# An antibody Fv against a Campylobacter concisus Sel1 repeat protein

Target, a Sel1 repeat family protein or one domain of it: MKKSILFLAFAVLSLSANWDENMQNCINKSDAKACESFTKKLSSECENKDKTSCFLYADMLGRGLGVEKDMVRSYEIFKSLCENGSSEACYELATNICKETA

Starting Fv: VH: QVQLVQSGAEVKKPGASVKVSCKASGYTGGIRILNWVRQAPGQGLEWMGWIFPFLGPTNYAQKVQGRVTMTADTSTSTAYMDLRSLRSDDTAVYYCARNDGVIDGKLVKAMDVWGQGTTVTVSS VL: DIVMTQTPLSLSVTPGQPASISCKSSQSLLDDNGNTFLYWYLQKPGQPPQLLIYEASNRFSGVPDRFSGSGSGTDFTLKISRVEAEDVGIYYCMQSRDDPYTFGQGTKVEIK

In silico complex, binder last:
């Protein structure tokens, strides 16, 4: 019974450490494996409706950063975010379309 | 085509602060690192630090640690560099510079997009 | 800090002739993932720096093929096969393997 409580505390600490470490290594060390782990975390958080994580995940999908490039799914996520009030996603849709054609 | 547009020239006295802005046009946030680099008159380039604008993490050069704060506002695609307790040797052109490149599933750490520079003059 | 040493610090070149710039780092710029964190920039008079070469040997988009980079570990070279008037300016090597990012002192290239 006491082990179950301790186990929950370790899980919370592990998620925080993994986020900071994987993000830093992906961004600062050009570490492809860290980018994969970071992308998986963002994907999971996006499924749980975290708008920030959805935005970052869509960006990584569109660029193939830490995940196989998928511009269609990237666009769909940005579109959904924009329709649900994300001004950043609305700007991304307009800007990316222009950048893609230029 | 991404452009980084910086705020205008500043003249400051020693002990004051300066806040330089860097606005990305034709671009949104996401996984992109924004660097700040300065160049004193007639001198080479000196890296000051970076910010990951979308989430806010920063990494400052130790030489300016404690005097610099880098921030970002993702809703306006604008980043800021605030340098406090200005000294005459802070006189420089300040650049923002960003890496956009992704190759083989990883971020390439080159500064491939640069702002036009902001001249900050610190004099009595 | 990783020290970046460029030679020469100044170079005066007859138009159409080659130029070569050396950059040496105090530590290896190669990481365990096979990345080489060495970059070359040109700062033309009155302009911000512009990227020429990324990861030691790759030309950035739009950079003419007369520019080439080579080297590995701690010893790197930028070559311009035929210097043109538009190539004048200050050339910098940079490393981003370790924080702080550091630049060489710069090599001023001018036409004689």
């Amino acid at each position: 019974m006491k082990k179950s409580i301790l186990f929950l505390a370790f899980a919370v600490l592990s998620l925080s450490a993994n986020w900071d470490e994987n993000m830093q290594n992906c961004i600062n060390k050009s570490d492809a494996k860290a980018c994969e782990s970071f992308t998986k975390k963002l994907s999971s958080e996006c499924e749980n409706k975290d708008k920030t994580s959805c935005f970052l995940y869509a960006d990584m999908l569109g660029r193939g950063l830490g995940v196989e490039k998928d511009m269609v799914r990237s666009y769909e996520i940005f579109k959904s975010l924009c329709e649900n009030g994300s001004s950043e996603a609305c700007y991304e849709l307009a800007t990316n379309i222009c950048k893609e054609t230029a | 085509q991404v452009q980084l547009v910086q705020s205008g020239a500043e003249v400051k006295k020693p002990g004051a602060s300066v806040k330089v802005s860097c606005k990305a046009s034709g671009y949104t946030g996401g996984i992109r690192i924004l660097n700040w680099v300065r160049q004193a008159p007639g001198q080479g380039l000196e890296w000051m630090g970076w910010i990951f604008p979308f989430l806010g993490p920063t990494n400052y050069a130790q030489k300016v640690q404690g005097r610099v704060t880098m921030t970002a506002d993702t809703s306006t695609s604008t980043a800021y560099m605030d340098l406090r307790s200005l000294r005459s040797d802070d006189t420089a052109v300040y650049y923002c510079a960003r890496n956009d490149g992704v190759i083989d599933g990883k971020l390439v750490k080159a500064m491939d997009v640069w702002g036009q520079g902001t001249t900050v003059t610190v004099s009595s | 800090d990783i020290v970046m040493t460029q030679t020469p610090l100044s170079l005066s070149v007859t138009p159409g002739q080659p130029a070569s710039i050396s950059c040496k780092s105090s530590q290896s710029l190669l990481d365990d993932n096979g990345n080489t964190f060495l970059y070359w920039y040109l700062q033309k008079p009155g302009q911000p720096p512009q990227l020429l070469i990324y990861e030691a040997s790759n030309r950035f988009s739009g950079v003419p093929d007369r520019f080439s980079g080579s080297g590995s570990g701690t010893d790197f070279t930028l070559k311009i096969s035929r210097v043109e008037a538009e190539d004048v300016g200050i050339y910098y090597c940079m490393q981003s393997r370790d924080d702080p990012y550091t630049f060489g002192q710069g090599t001023k290239v001018e036409i004689k």

The largely helical site had a hydrophobic patch around Met23, Ile27, Leu56 and Leu65. Asn28 and Ser30 lay along one rim, Tyr91 and Glu92 along another, and Asp59 and Arg63 beside the patch. Antibody residues carry H: (heavy) or L: (light), and target residues have no prefix. Numbering is sequential along each chain.

Nothing here was made or assayed; all structures and binding effects are predictions. Each mutant was built on, and compared with, the best design so far.

## The heavy loops and the hydrophobic patch

H:p.Thr28Phe + H:p.Phe52Gln was expected to be a stronger binder than the start, and was kept. In CDR-H1, H:Thr28 had touched Tyr91 and hydrogen-bonded to Glu92, whereas phenylalanine found no stable partner. In CDR-H2, H:Gln52 kept Ile27 but lost Met23. A new bond from L:Asn35 to the Lys29 backbone hardly explained the gain.

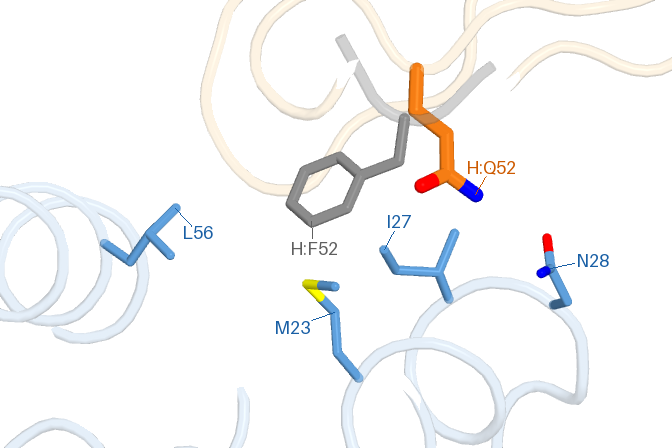
H:p.Phe52Gln near Met23, Ile27 and Asn28, with the old side chain gray, the new one orange and target residues blue. Here and below, any dashes link polar atoms that lie close in one sampled model; the discussion ignores those that don't recur across predictions.

H:p.Ile31Leu + H:p.Leu107Pro + L:p.Phe37Leu was expected to be a much weaker binder and could not be placed reliably. H:Ile31 had nestled among Met23, Ile27, Phe38, Leu56, Met60 and Leu65. H:Leu107, in CDR-H3, had covered Ile27 and bonded through its backbone to Ser30, while L:Phe37 lay against Lys29 and Ser30. Reshaping three packing residues together may have spoiled the fit.

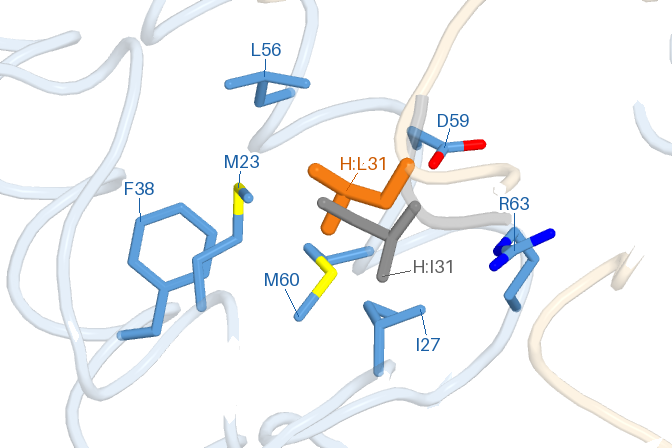
H:p.Ile31Leu among Ile27, Phe38, Leu56 and Met60.

With H:p.Gly30Ile + H:p.Leu107Ser + L:p.Phe37His, a much weaker binder was expected, with no dependable model of the complex. H:Gly30 had skimmed Phe55, Leu56 and Asp59, perhaps leaving no room for isoleucine. Serine, like proline, lacks leucine's reach for covering Ile27, though both H:107 mutants also changed L:Phe37.

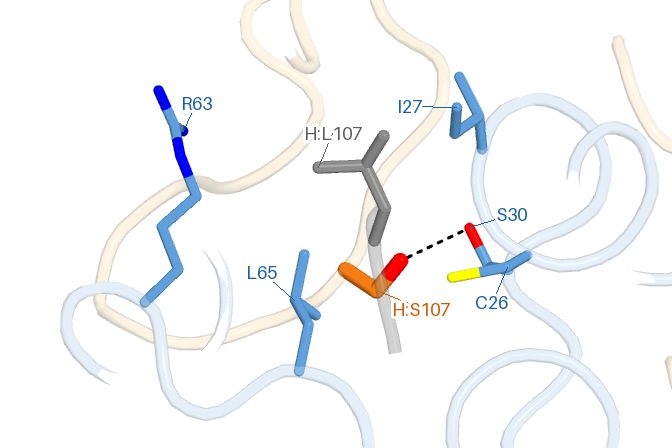
H:p.Leu107Ser near Ile27, Ser30 and Leu65.

H:p.Arg32Tyr + H:p.Ile33Thr + H:p.Leu55Phe gave what was expected to be a stronger binder, and all three swaps were carried forward. H:Phe55 added Trp19 and Ile27 to leucine's contacts with Met23 and Leu56, plausibly because a broad ring covers more hydrophobic surface. H:Tyr32 gave up a salt bridge to Asp59 but also removed a positive charge beside Arg63. H:Thr33 only grazed Ile27, where isoleucine had packed, and the H:Gly30 backbone gained a bond to Asp59.

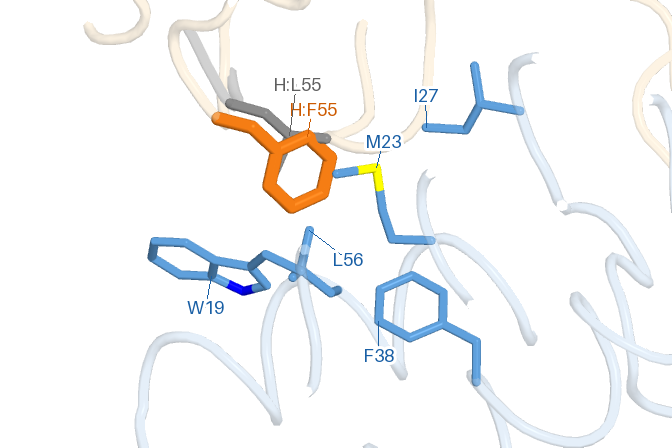
H:p.Leu55Phe beside Trp19, Met23, Ile27 and Leu56.

## The rims of the site

H:p.Gly26Thr + H:p.Gly105Ile was expected to be a far weaker binder. H:Gly105 had paired backbone to backbone with Gly66, while isoleucine instead met Ser30, Asp31, Ala32 and Cys35. H:26 stayed peripheral, yet H:28–30 lost their backbone bonds to Glu92 and Asp59. Branched side chains may have disfavored loop shapes that glycine allowed.

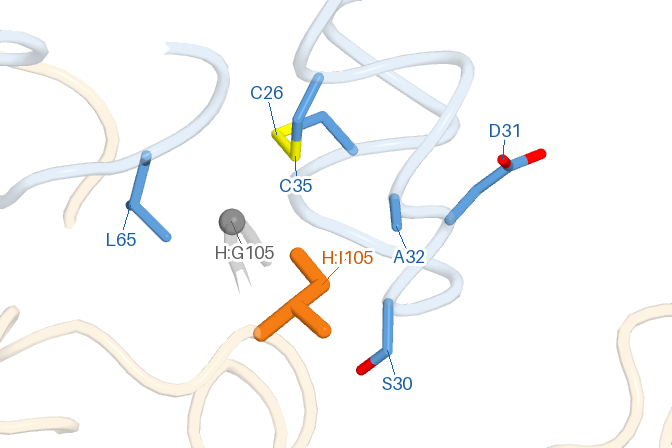
H:p.Gly105Ile near Ser30, Asp31, Ala32 and Cys35, with the old binder overlaid on the new pose.

For H:p.Tyr27Asn + H:p.Phe54His, the expectation was a weaker binder. H:Tyr27 had bonded to Asp59 and rested on Arg63 and Asn96; asparagine turned to Phe55, Glu88 and Glu92, and the same H:28–30 bonds disappeared. H:Phe54 had covered Thr52, Phe55 and Leu56, but the more polar histidine held only Leu56.

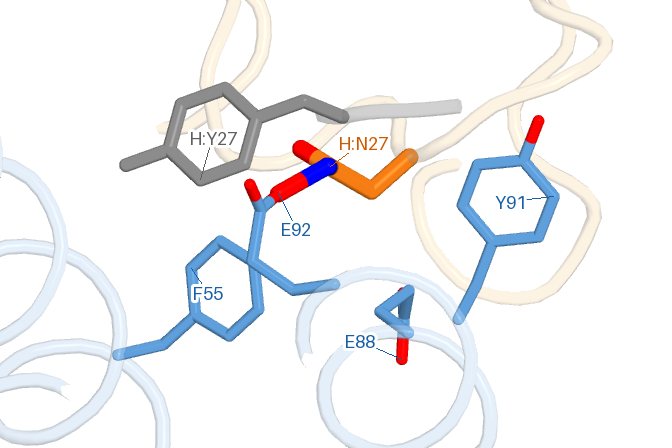
H:p.Tyr27Asn near Phe55, Glu88 and Glu92, with the old binder overlaid on the new pose.

H:p.Phe54Ile + H:p.Lys106Leu was expected to be a weaker binder. Isoleucine also held only Leu56, suggesting that hydrophobicity alone could not replace the phenyl ring. H:Leu106 kept lysine's contact with Ala32 but lost polar Ser30, and H:Gly29 and H:Gly30 lost their backbone bonds.

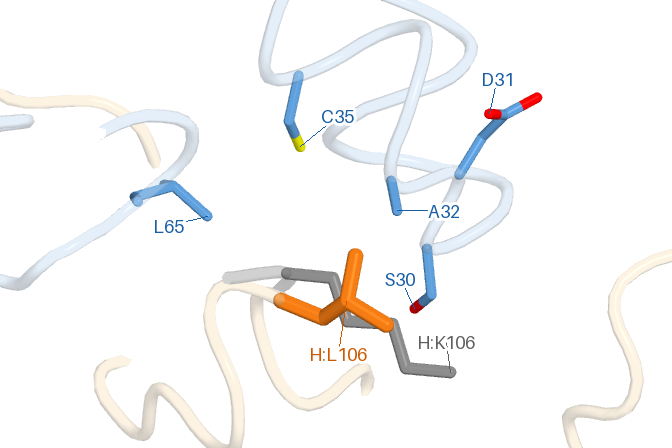
H:p.Lys106Leu near Ser30, Asp31 and Ala32.

A weaker binder was expected from H:p.Tyr27Ser + L:p.Phe37Lys. Serine bonded to Glu92 rather than Asp59, and L:Lys37 traded ring packing for a hydrogen bond to Ser30. The Fv shifted, pulling H:Ile31 off Ile27 and breaking the H:28–29 bonds to Glu92. The new polar contacts apparently did not compensate.

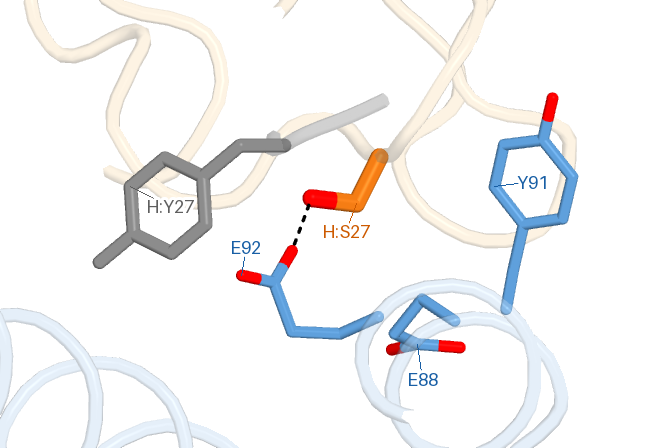
H:p.Tyr27Ser near Glu88, Tyr91 and Glu92, with the old binder overlaid on the new pose.

## CDR-H3 beside Asn28 and Arg63

H:p.Asp100Gln + H:p.Lys109Ala was expected to be a stronger binder and became the best design so far. H:Gln100 replaced a salt bridge to Arg63 with a backbone hydrogen bond. H:Ala109 gave up lysine's contacts with Asn28 and Ser30, while H:Thr33 gained a bond to Asn28, H:Asn99 bonded to the Ile27 backbone, and H:Ile31 reached Met60. Removing two charges, which are costly to bury, may have let the loops settle better.

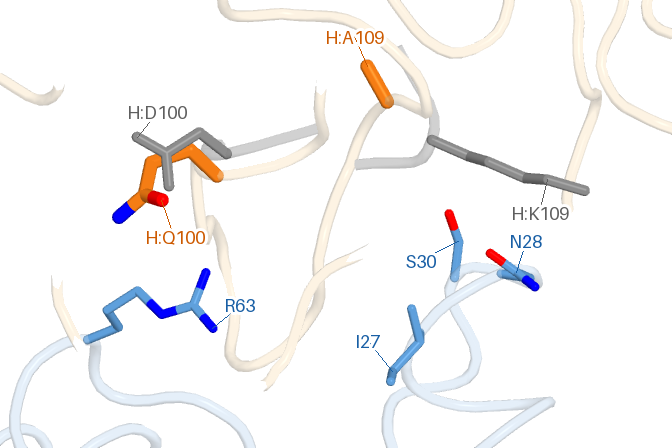
H:p.Asp100Gln + H:p.Lys109Ala near Ile27, Asn28, Ser30 and Arg63.

## CDR-H1 along Asp59 and Glu92

H:p.Gly30Ala + H:p.Phe54Tyr + L:p.Ser96Ala was expected to be a weaker binder. H:Ala30 preserved the bond to Asp59, and L:96 remained marginal. H:Tyr54 touched only Leu56, so even an added hydroxyl may have been unwelcome. The Fv moved, losing backbone bonds to Tyr91 and Glu92.

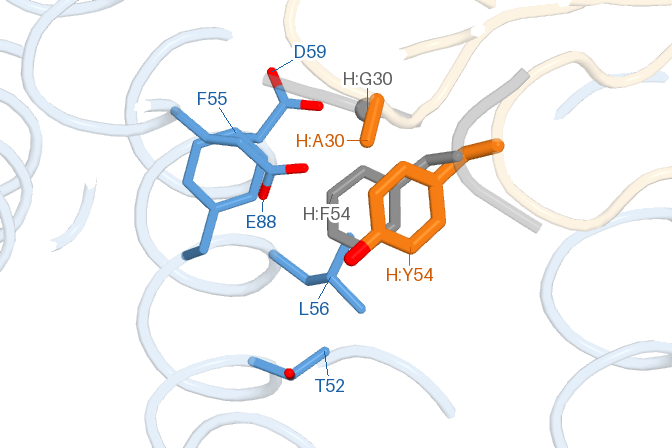
H:p.Gly30Ala + H:p.Phe54Tyr near Thr52, Phe55, Leu56 and Asp59.

H:p.Gly29Glu + H:p.Lys106Phe yielded what was expected to be a weaker binder. H:Gly29 had bonded to Glu92; glutamate instead lay against Phe55 and Glu88, a probably awkward place for another acid. H:Phe106 lost both Ser30 and Ala32, and the binder shifted, shedding further backbone bonds.

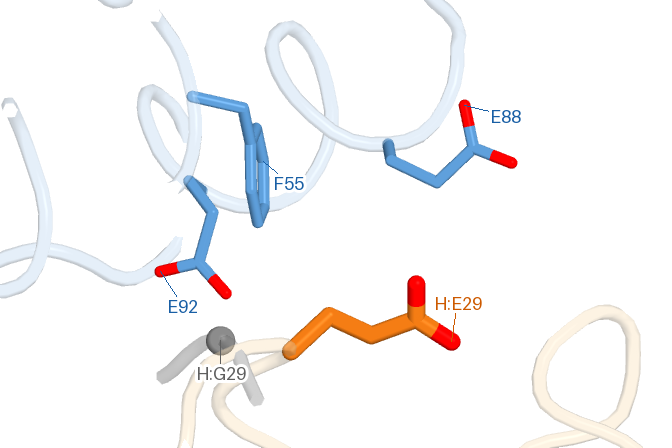
H:p.Gly29Glu near Phe55, Glu88 and Glu92, with the old binder overlaid on the new pose.

In H:p.Phe28Gly + L:p.Tyr39Lys, a weaker binder was expected. H:Phe28 had bonded to Glu92 through its backbone, yet glycine lost that bond, perhaps by loosening the loop. L:Lys39 lacked even tyrosine's faint contact with Ser30. The pose changed, and H:Ile31 left Leu65.

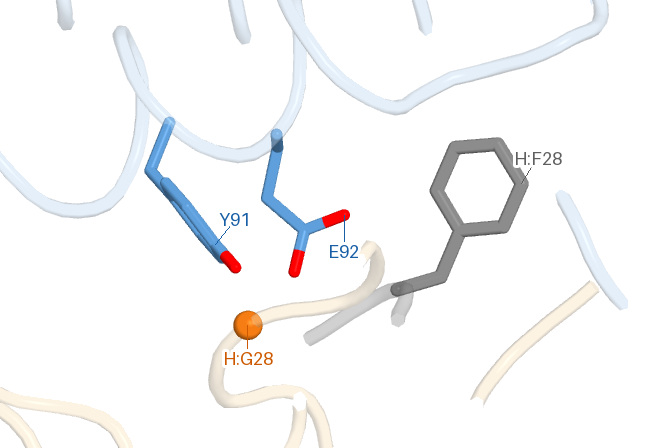
H:p.Phe28Gly near Tyr91 and Glu92, with the old binder overlaid on the new pose.

H:p.Tyr32Arg + H:p.Gln100Asp, which restored two starting residues, was expected to be a much weaker binder. H:Arg32 recovered its salt bridge to Asp59 but again crowded the positive Arg63, which H:Asp100 merely brushed. Backbone bonds to Tyr91, Glu92 and Asp59 vanished. The neutral pair seemed to suit this spot better, though neither swap was tested alone.

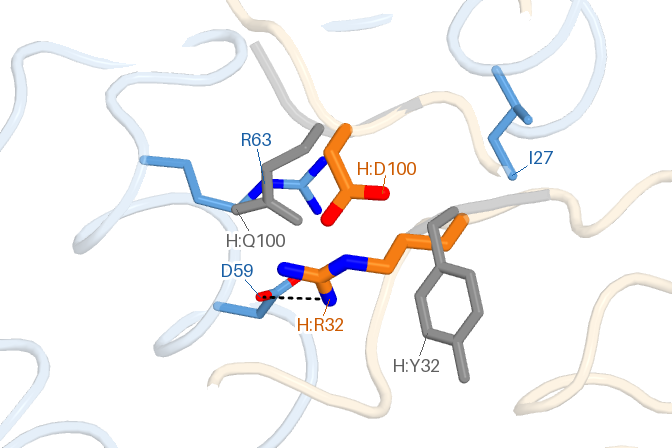
H:p.Tyr32Arg + H:p.Gln100Asp near Ile27, Asp59 and Arg63.

H:p.Tyr27His + L:p.Ser96Pro was expected to be about as strong a binder, and was not adopted. H:Tyr27 by now made only glancing contacts, whereas histidine lay on Arg63 and bonded to Asn96. L:Pro96 added a backbone bond to Lys29, where serine had scarcely reached. These additions brought no evident advantage.

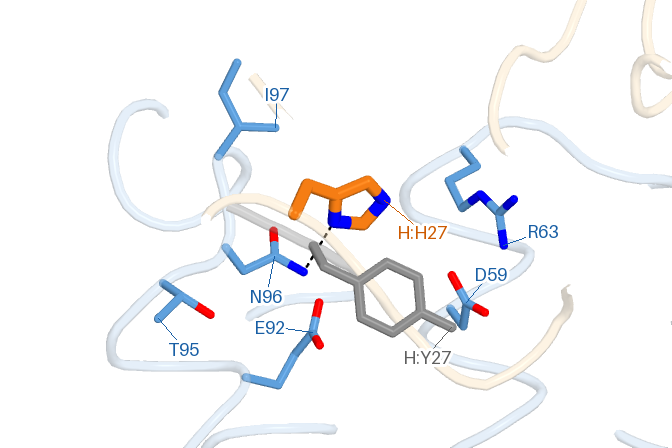
H:p.Tyr27His near Asp59, Arg63 and Asn96.

H:p.Phe28Tyr + H:p.Ile31Leu + L:p.Tyr39Asn was expected to be a weaker binder. H:Tyr28 lost the backbone bond to Glu92, and L:Asn39 made no lasting contact. H:Leu31 kept its backbone bonds to Asp59 and Arg63 but exchanged Leu65 for Phe38. H:Gly105 also parted from Gly66, suggesting that modest changes in shape disturbed neighboring loops.

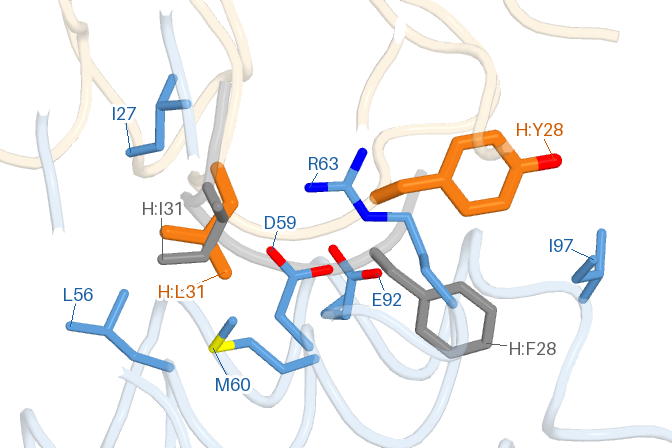
H:p.Phe28Tyr + H:p.Ile31Leu near Ile27, Leu56, Asp59 and Glu92.

## What the target wants

The best design overall combined H:p.Thr28Phe + H:p.Arg32Tyr + H:p.Ile33Thr + H:p.Phe52Gln + H:p.Leu55Phe + H:p.Asp100Gln + H:p.Lys109Ala. It was expected to be a far stronger binder than the start, with a confidently modelled interface.

Final Fv: VH: QVQLVQSGAEVKKPGASVKVSCKASGYFGGIYTLNWVRQAPGQGLEWMGWIQPFFGPTNYAQKVQGRVTMTADTSTSTAYMDLRSLRSDDTAVYYCARNQGVIDGKLVAAMDVWGQGTTVTVSS VL: DIVMTQTPLSLSVTPGQPASISCKSSQSLLDDNGNTFLYWYLQKPGQPPQLLIYEASNRFSGVPDRFSGSGSGTDFTLKISRVEAEDVGIYYCMQSRDDPYTFGQGTKVEIK

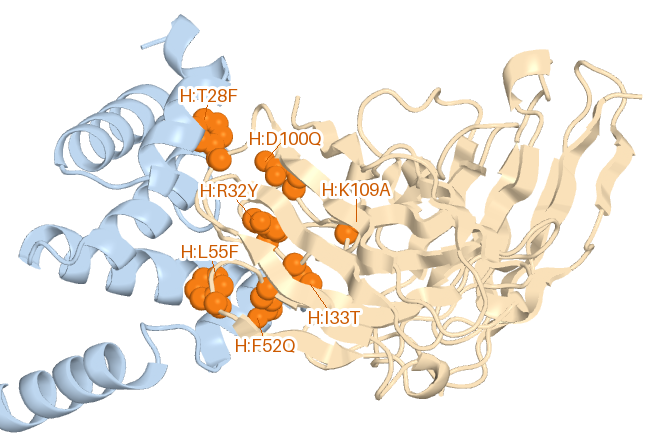
The final complex, with the target pale blue, the binder pale orange and changed side chains as orange spheres.

Swaps always came in groups, so preferences at single positions remain inferences. The predictions favored hydrophobic cover of the patch: isoleucine at H:31, phenylalanine at H:55, leucine at H:107, and phenylalanine at H:54 reaching Thr52 and Phe55. Around this core they favored backbone hydrogen bonds, with H:Phe28 and H:Gly29 on Glu92, H:Gly30 and H:Ile31 on Asp59, and H:Gly105 on Gly66.

Near Arg63, neutral H:Tyr32 and H:Gln100 were preferred to charged residues. The opposite rim suited polar H:Thr33 and H:Gln52, bonding to Asn28 and Gln24, along with a small H:Ala109, H:Lys106 by Ser30 and L:Phe37 on Lys29. The predictions argued against enlarging the loop glycines, replacing the core packing residues, or pursuing a salt bridge to Asp59 that brings a positive charge up against Arg63.